User: The target is a pyridoxamine 5'-phosphate oxidase putative domain-containing protein from Erwiniaceae.

Target sequence: MRKERYMTDNNILPARLMELLDGSLPDSHLYQAIRLSSVGENGWPYAAQLSLGEIIAQSPRQLLFAIWPDSTTTYNLKRDGKITLALVLDGAVLEIQALATLRAEALTALRLAVFQADVKRVRFHRAPYATVVNGLTFCLQDEAAARARWREQIDALKALA

Starting minibinder sequence: MKLSDFLEEQGYSEALQDAIRAYVGRNLPDKLDEDGDLDVDDTPDLADAIDAAWKEYKAEKRR

Predicted structure:
Amino acid sequence: MRKERYMTDNNILPARLMELLDGSLPDSHLYQAIRLSSVGENGWPYAAQLSLGEIIAQSPRQLLFAIWPDSTTTYNLKRDGKITLALVLDGAVLEIQALATLRAEALTALRLAVFQADVKRVRFHRAPYATVVNGLTFCLQDEAAARARWREQIDALKALA
Amino acid sequence: MKLSDFLEEQGYSEALQDAIRAYVGRNLPDKLDEDGDLDVDDTPDLADAIDAAWKEYKAEKRR
Repeated sequence: MRKERYMTDNNILPARLMELLDGSLPDSHLYQAIRLSSVGENGWPYAAQLSLGEIIAQSPRQLLFAIWPDSTTTYNLKRDGKITLALVLDGAVLEIQALATLRAEALTALRLAVFQADVKRVRFHRAPYATVVNGLTFCLQDEAAARARWREQIDALKALA
Repeated sequence: MKLSDFLEEQGYSEALQDAIRAYVGRNLPDKLDEDGDLDVDDTPDLADAIDAAWKEYKAEKRR
């Protein structure tokens, strides 16, 4: 079985993701959403998104992210902490499987629930016949307000880390 | 796969790779081969060691 190749997982976050999630909010990915999937109460994968302003890498094996406390994702994670994060990086889809645990009910005055994600598996999904060019992207209604809010959130996450 | 090839594949800088190998040499010496490398698949604690080495390296860079 091919599964034997994955029995000793030494999965760590690659350098480029560590740099992307160091709180610098780099323009290269500022407008790409990170797909956050959780286990729904009926067992179906539930899809949500994070911006770079809502997540940091604390280390190669630990992520810290903030989401709305009264959201379906928060409810899912309190019940079952398994998540998948996905984004386009280096011409491929980077997939991260992690176990999320509640770190704080509120991120200071921002009233965001904070989860720590312990990395379990890191994979690049590459096709031999294609290079992935773009992920899920967005534009902002008020860029200055969004960047200010993102900076505030990142500073709070870094202080909690 | 050998640790040296693994770290290169992850894209870590040469300085960070050196710091990780030094940390592993201090903390997992029984896993090292004659070349000072190790087999990633035979080292179940490796990811935790890399994580700890990274934290040590970043703390030193902040000084």

Expert: None of these binders has been made or tested, so every structure and binding effect is a prediction.

User: Will the target be bound less tightly after mutating the binder's glycine 25 to alanine?

Expert: No, about equally tightly, by prediction. Position 25, in the second helix, makes no lasting target contact with either residue. Alanine generally suits helices better, but no benefit shows here, and the starting design remains the parent.

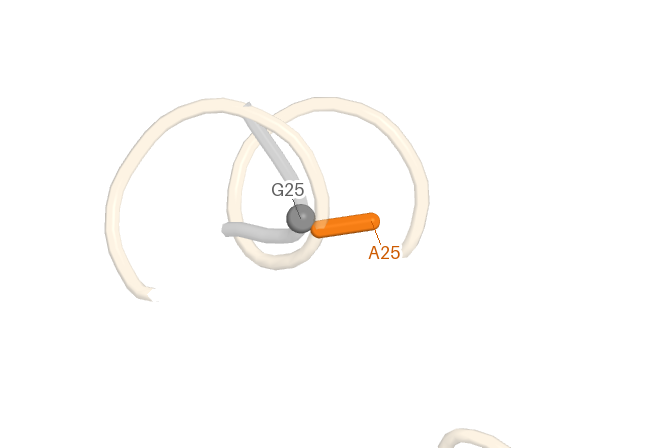
Glycine 25 to alanine, with no target residue near enough to draw; close-ups show old side chains in gray, new ones in orange and target residues in blue. The close-ups each come from a single predicted structure, whose polar contacts are dashed; some don't hold up in repeat predictions, and the text doesn't count them.

User: Predict how glutamate 9 to leucine affects complex formation.

Expert: It is predicted to be essentially unaffected. Neither side chain engages the target from this spot in the first helix. Elsewhere, the target's Ile12 gains contact with the binder's Ala47 and loses it with Phe6. The mutation is not kept.

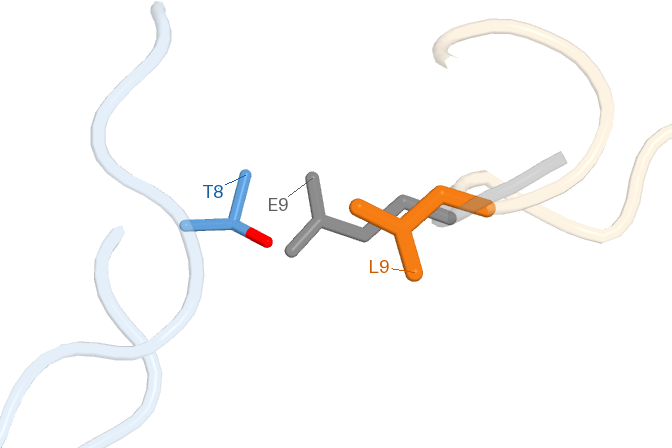
Glutamate 9 to leucine, with the target's Thr8.

User: If glutamate 9 to leucine is paired with glutamate 56 to glutamine, does binding go down?

Expert: No, predicted binding stays level. Position 56, in the third helix, has no steady target contact before or after, and neither does position 9. Losing these negative charges seems to matter little, and the parent is unchanged.

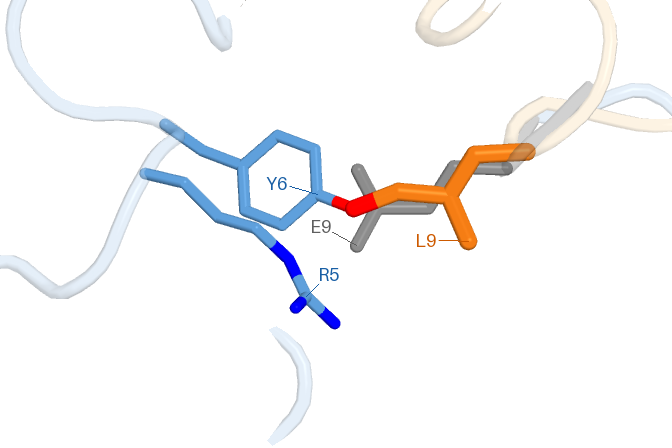
Glutamate 9 to leucine, with the target's Arg5 and Tyr6.

User: Is the target held less tightly with phenylalanine 6 to valine and tyrosine 12 to valine?

Expert: Yes, far less tightly in the prediction. In the parent, Phe6 in the first helix and Tyr12 in the following loop both rest against the target's Ile12. Tyr12 also touches the target's Ala15 and hydrogen bonds to its Leu13 backbone. With the valines, no reliable binding arrangement emerges. They probably cannot reach as far as the rings, though their separate effects are unknown. Both are dropped.

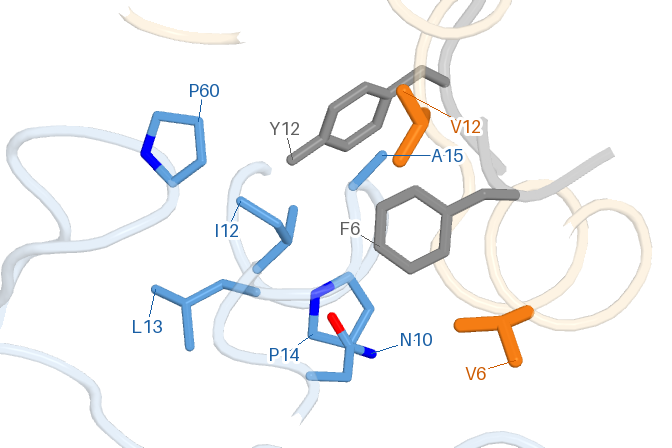
Tyrosine 12 to valine and phenylalanine 6 to valine, with target residues including Ile12, Leu13 and Ala15.

User: What do phenylalanine 6 to isoleucine and isoleucine 50 to glutamine do to complex formation?

Expert: It is predicted to be strongly disfavoured. The binder's Phe6 and Ile50 meet the target's Ile12 from the first and third helices, and the mutant cannot be placed on the target with confidence. Reshaping one wall of this greasy pocket and making another polar plausibly spoils it, but neither mutation can be singled out. The parent stays.

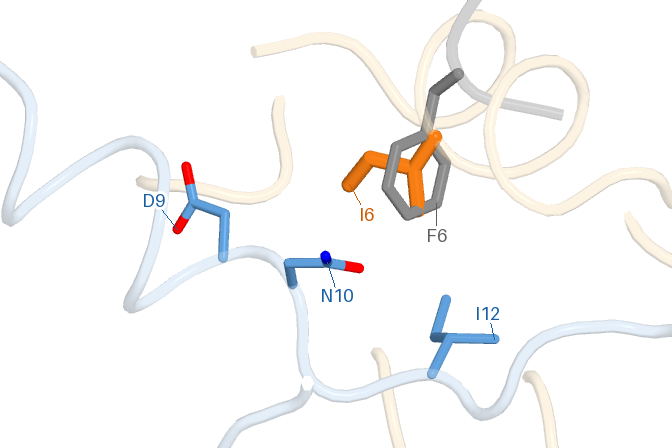
Phenylalanine 6 to isoleucine, with the target's Asp9, Asn10 and Ile12.

User: Does binding drop after glutamate 56 to glutamine alone?

Expert: No, it is expected to hold level. Both residues stay clear of the target, so exchanging the acid for an amide alters no contact. The parent keeps Glu56.

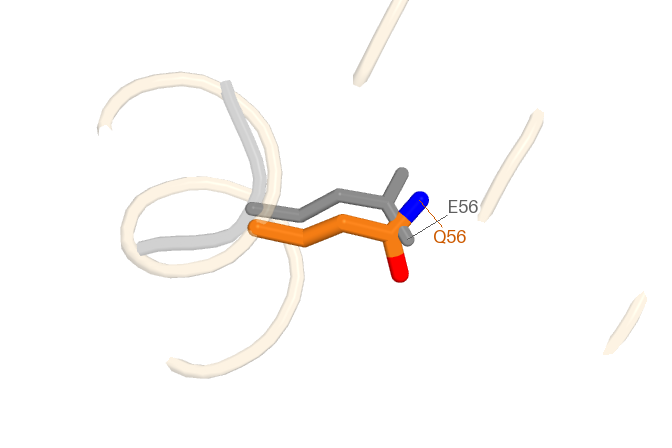
Glutamate 56 to glutamine, with no target residue close enough to show.

User: Will alanine 47 to tryptophan loosen the hold on the target?

Expert: No, the predicted hold is about the same. Ala47, in the third helix, sits against the target's Asn10 and Arg61. Tryptophan keeps those contacts and also reaches the target's Asn11 and Ile12. There is apparently room for a large ring, but the extra contact brings no clear gain, so alanine stays.

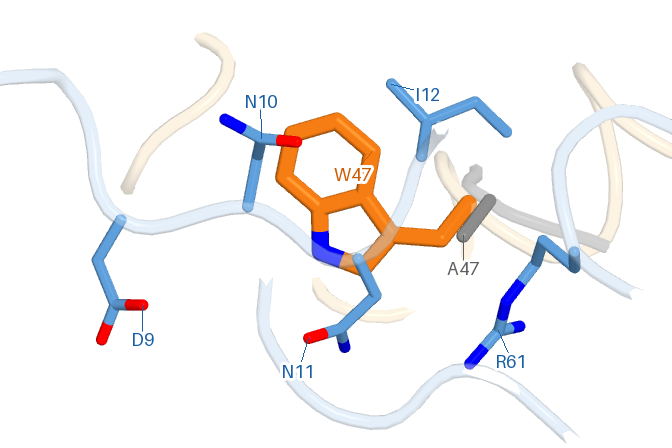
Alanine 47 to tryptophan, with target residues including Asn10, Asn11, Ile12 and Arg61.

User: Predict the effect of aspartate 51 to proline on complex formation.

Expert: The prediction is that it is heavily disfavoured. From the third helix, Asp51 hydrogen bonds to the target's Ser59 and Arg61 backbone, and also lies against Arg61. With proline there is no trustworthy model of the complex. Its side chain cannot form those bonds, and it may distort the helix too. It is discarded.

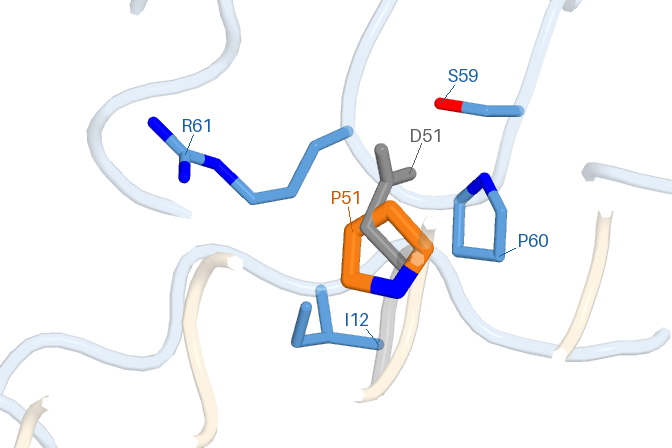
Aspartate 51 to proline, with the target's Ile12, Ser59, Pro60 and Arg61.

User: And after aspartate 51 to leucine, does binding go down?

Expert: Yes, predicted binding falls sharply, again without a dependable bound structure. Leucine is comfortable in helices, so helix distortion is unlikely to be the whole story at this position. Like proline, it lacks the polar group that meets the target's Ser59 and Arg61. Asp51 remains.

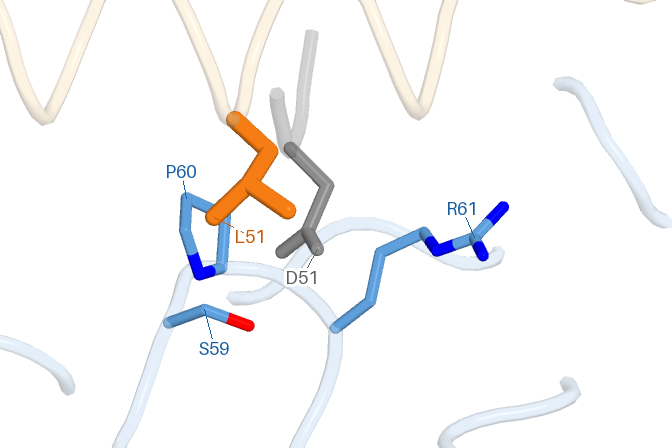
Aspartate 51 to leucine, with the target's Ser59, Pro60 and Arg61.

User: Will the target be bound less tightly with aspartate 45 to glycine plus glutamate 56 to glutamine?

Expert: No, it is predicted to be bound more tightly. Asp45, in the loop before the third helix, has no steady target contact, while glycine just grazes the target's Asn10. Position 56 still makes no contact and was neutral alone, which points to Gly45. So faint a contact explains little, but glycine's flexibility may let the loop settle around the target's Asn10. Both mutations enter the new parent.

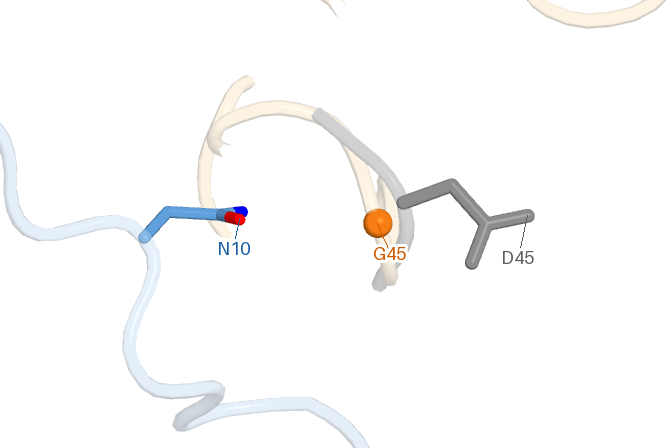
Aspartate 45 to glycine, with the target's Asn10.

User: How does leucine 16 to valine affect complex formation?

Expert: It is predicted to be favoured. Position 16, in the second helix, has no lasting target contact either way, but the binder's Tyr12 now reaches the target's Met18. The effect is presumably indirect, with the smaller side chain perhaps letting the tyrosine shift. Val16 is carried forward in the parent.

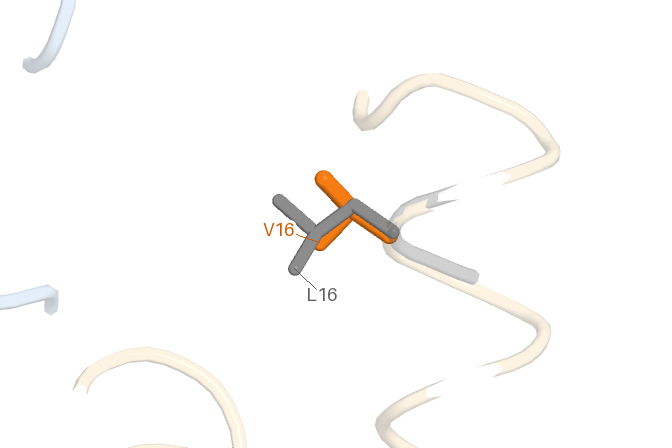
Leucine 16 to valine, with no target residue within drawing range.

User: Does binding decline after phenylalanine 6 to leucine with glycine 25 to alanine?

Expert: Yes, the predicted decline is large. Leu6 still meets the target's Ile12 and adds its Asn10, while the binder's Gln10 gains hydrogen bonds to both and contact with the target's Pro14. However, the binder's Val40 and Thr43 lose their backbone hydrogen bonds to Asn10, and its Tyr12 leaves the target's Met18. Ala25 makes no contact and was neutral in the starting design, so losing the phenyl ring is the likelier cause. Neither mutation is kept.

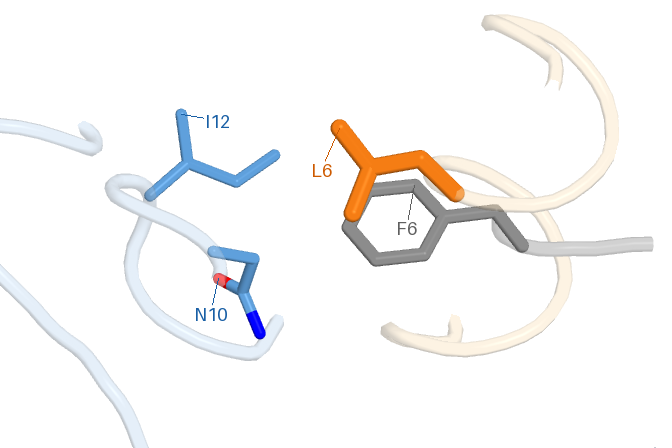
Phenylalanine 6 to leucine, with the target's Asn10 and Ile12.

User: Is the target held less tightly after alanine 47 to methionine and aspartate 51 to asparagine?

Expert: Yes, much less tightly, as modelled. In this parent, Ala47 touches the target's Asn10 and Arg61 and makes a backbone hydrogen bond to Asn10. Methionine trades these for the target's Asn11 and Ile12, while the binder's Phe6 and Gln10 lose their contact with Ile12. Asn51 preserves the aspartate's contacts but lacks its charge beside the target's Arg61. Either change could be responsible, and the parent stands.

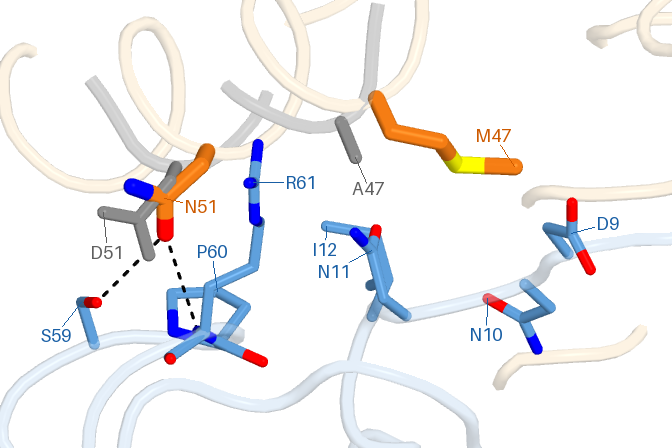
Alanine 47 to methionine and aspartate 51 to asparagine, with target residues including Asn10, Ile12, Ser59 and Arg61.

User: Predict complex formation with glutamine 10 to valine and aspartate 41 to tryptophan.

Expert: It is expected to be strongly disfavoured. Val10, in the first helix, retains the backbone hydrogen bond to the target's Ala15 but loses glutamine's contact with the target's Ile12. In the loop, Asp41 only brushes the target's Tyr6, whereas tryptophan lies against its Arg5 and Thr8. The binder's Leu46 also loses a backbone hydrogen bond to the target's Asn10, and its Tyr12 leaves the target's Pro14. The new contacts seem not to repay these losses, whichever mutation causes them, so both are dropped.

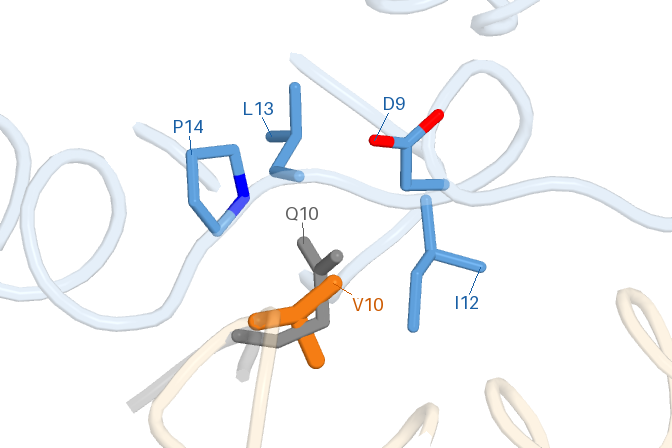
Glutamine 10 to valine, with the target's Asp9, Ile12, Leu13 and Pro14.

User: After aspartate 41 to methionine and glycine 45 to serine, does binding go down?

Expert: Yes, steeply, according to the prediction. Met41 loses the faint contact with the target's Tyr6, and Ser45 skims the target's Asn10 just as glycine does. These contacts do not explain so large a drop. The loop's shape may depend on either original residue, and the parent keeps both.

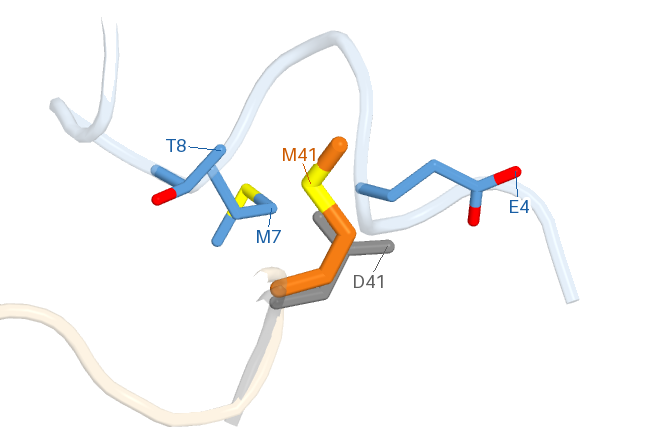
Aspartate 41 to methionine, with the target's Glu4, Met7 and Thr8.

User: Will the current parent bind less tightly with aspartate 51 to leucine?

Expert: Yes, it is predicted to bind far less tightly. Leucine cannot replace the hydrogen bonds to the target's Ser59 and Arg61, and again no credible complex emerges. The gains elsewhere do not appear to make Asp51 dispensable, so it stays.

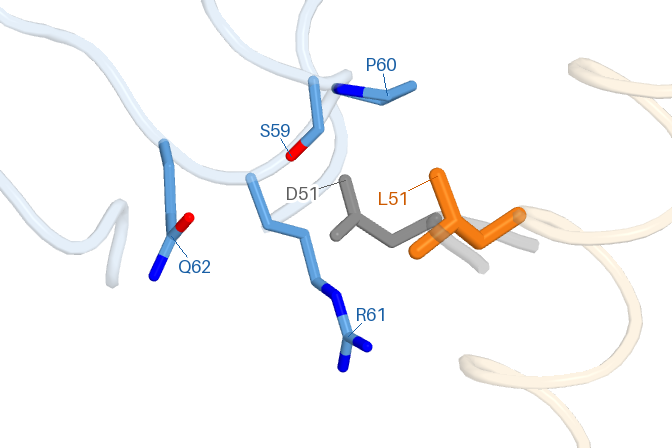
Aspartate 51 to leucine, with the target's Ser59, Pro60, Arg61 and Gln62.

User: What does alanine 47 to serine do to complex formation?

Expert: It is predicted to be disfavoured. Serine hydrogen bonds to the target's Asn11 and Arg61, but gives up alanine's snug fit against Asn10 and Arg61. Backbone hydrogen bonds from the binder's positions 40 and 47 to Asn10 also disappear. Since bulky tryptophan was tolerated in the starting design, the trouble is probably the hydroxyl drawing in new partners rather than size. Ala47 is retained.

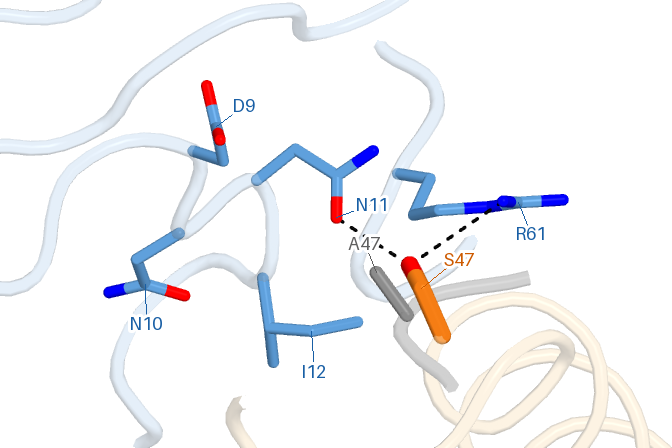
Alanine 47 to serine, with target residues including Asn10, Asn11 and Arg61.

User: Does binding fall after glutamine 10 to threonine?

Expert: Yes, predicted binding falls. Threonine keeps both the contact with the target's Ile12 and the backbone hydrogen bond to its Ala15, so the contacts give no explanation. Like valine, it branches close to the backbone, which may suit this helix poorly. The parent keeps Gln10.

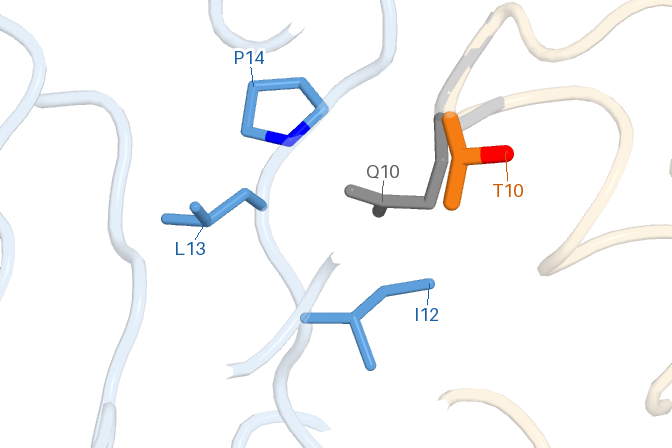
Glutamine 10 to threonine, with the target's Ile12, Leu13 and Pro14.

User: Will the target be bound less tightly after tyrosine 12 to glutamine and alanine 47 to glycine?

Expert: Yes, far less tightly in the model. Tyr12 hydrogen bonds to the target's Leu13 backbone and covers its Pro14, Ala15 and Met18, whereas glutamine hardly reaches Ala15. Gly47 loses the hold on the target's Asn10 and only grazes its Asn11, Ile12 and Arg61. The binder's Phe6 and Gln10 also part from Ile12. Both sites lose contact, so the blame cannot be divided, and neither mutation is kept.

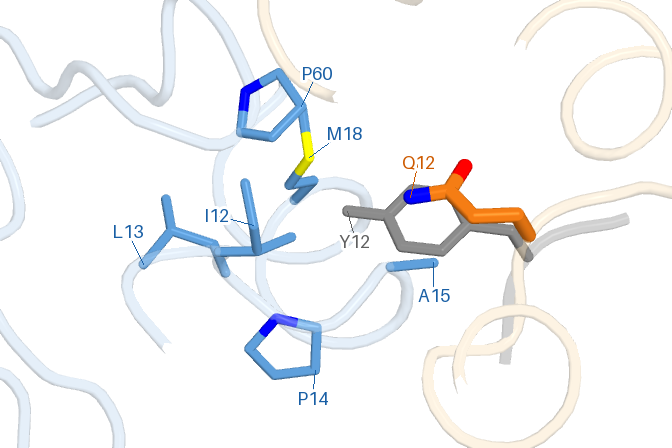
Tyrosine 12 to glutamine, with target residues including Leu13, Pro14, Ala15 and Met18.

User: Which design is best overall?

Expert: It is the one carrying leucine 16 to valine, aspartate 45 to glycine and glutamate 56 to glutamine. It is predicted to bind far better than the starting design, with a confidently modelled interface.

Final sequence: MKLSDFLEEQGYSEAVQDAIRAYVGRNLPDKLDEDGDLDVDDTPGLADAIDAAWKQYKAEKRR

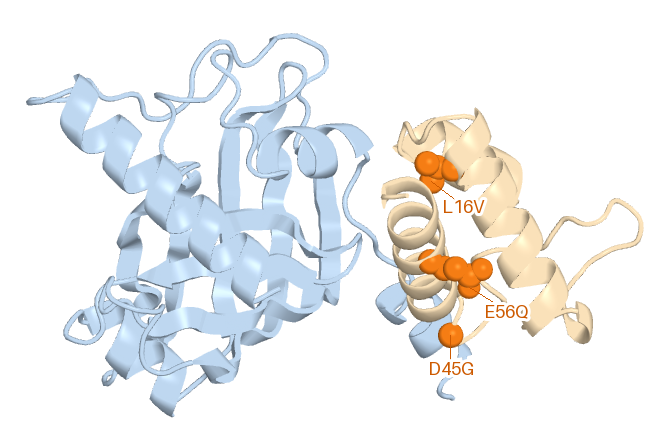
The whole final complex, with the target in pale blue, the binder in pale orange and side chains that differ from the start as orange spheres.

User: What does this target want from a binder?

Expert: The predictions favour a nonpolar pocket for the target's Ile12, formed by the binder's Phe6 and Ile50 with help from Gln10, whose backbone bonds to the target's Ala15. Beside it, they favour tyrosine at binder position 12, covering the target's Pro14, Ala15 and Met18 and bonding to its Leu13 backbone.

The target's Asn10 is held by backbone hydrogen bonds from the binder's Val40, Thr43, Leu46 and Ala47. Glycine at 45 seems to help there, and position 47 does best with a side chain that fits against both Asn10 and Arg61, for which alanine suffices.

On the third helix, the predictions favour aspartate at 51, bonding to the target's Ser59 and Arg61. Nearby, the binder's Asp48 forms a salt bridge with Arg61, Trp54 lies against the target's Met18 and Gln58 to Pro60, and Lys55 bonds to its Gln62, though no trial varies these residues.

The predictions argue against leucine or proline at 51, serine at 47 and threonine at 10. They also caution against replacing Phe6, Tyr12, Asp41 or Ile50, although that evidence comes from paired mutations. Extra contacts alone do not ensure better predicted binding, and the gains here come at the margins, where Val16 and Gly45 appear to help existing interface residues fit.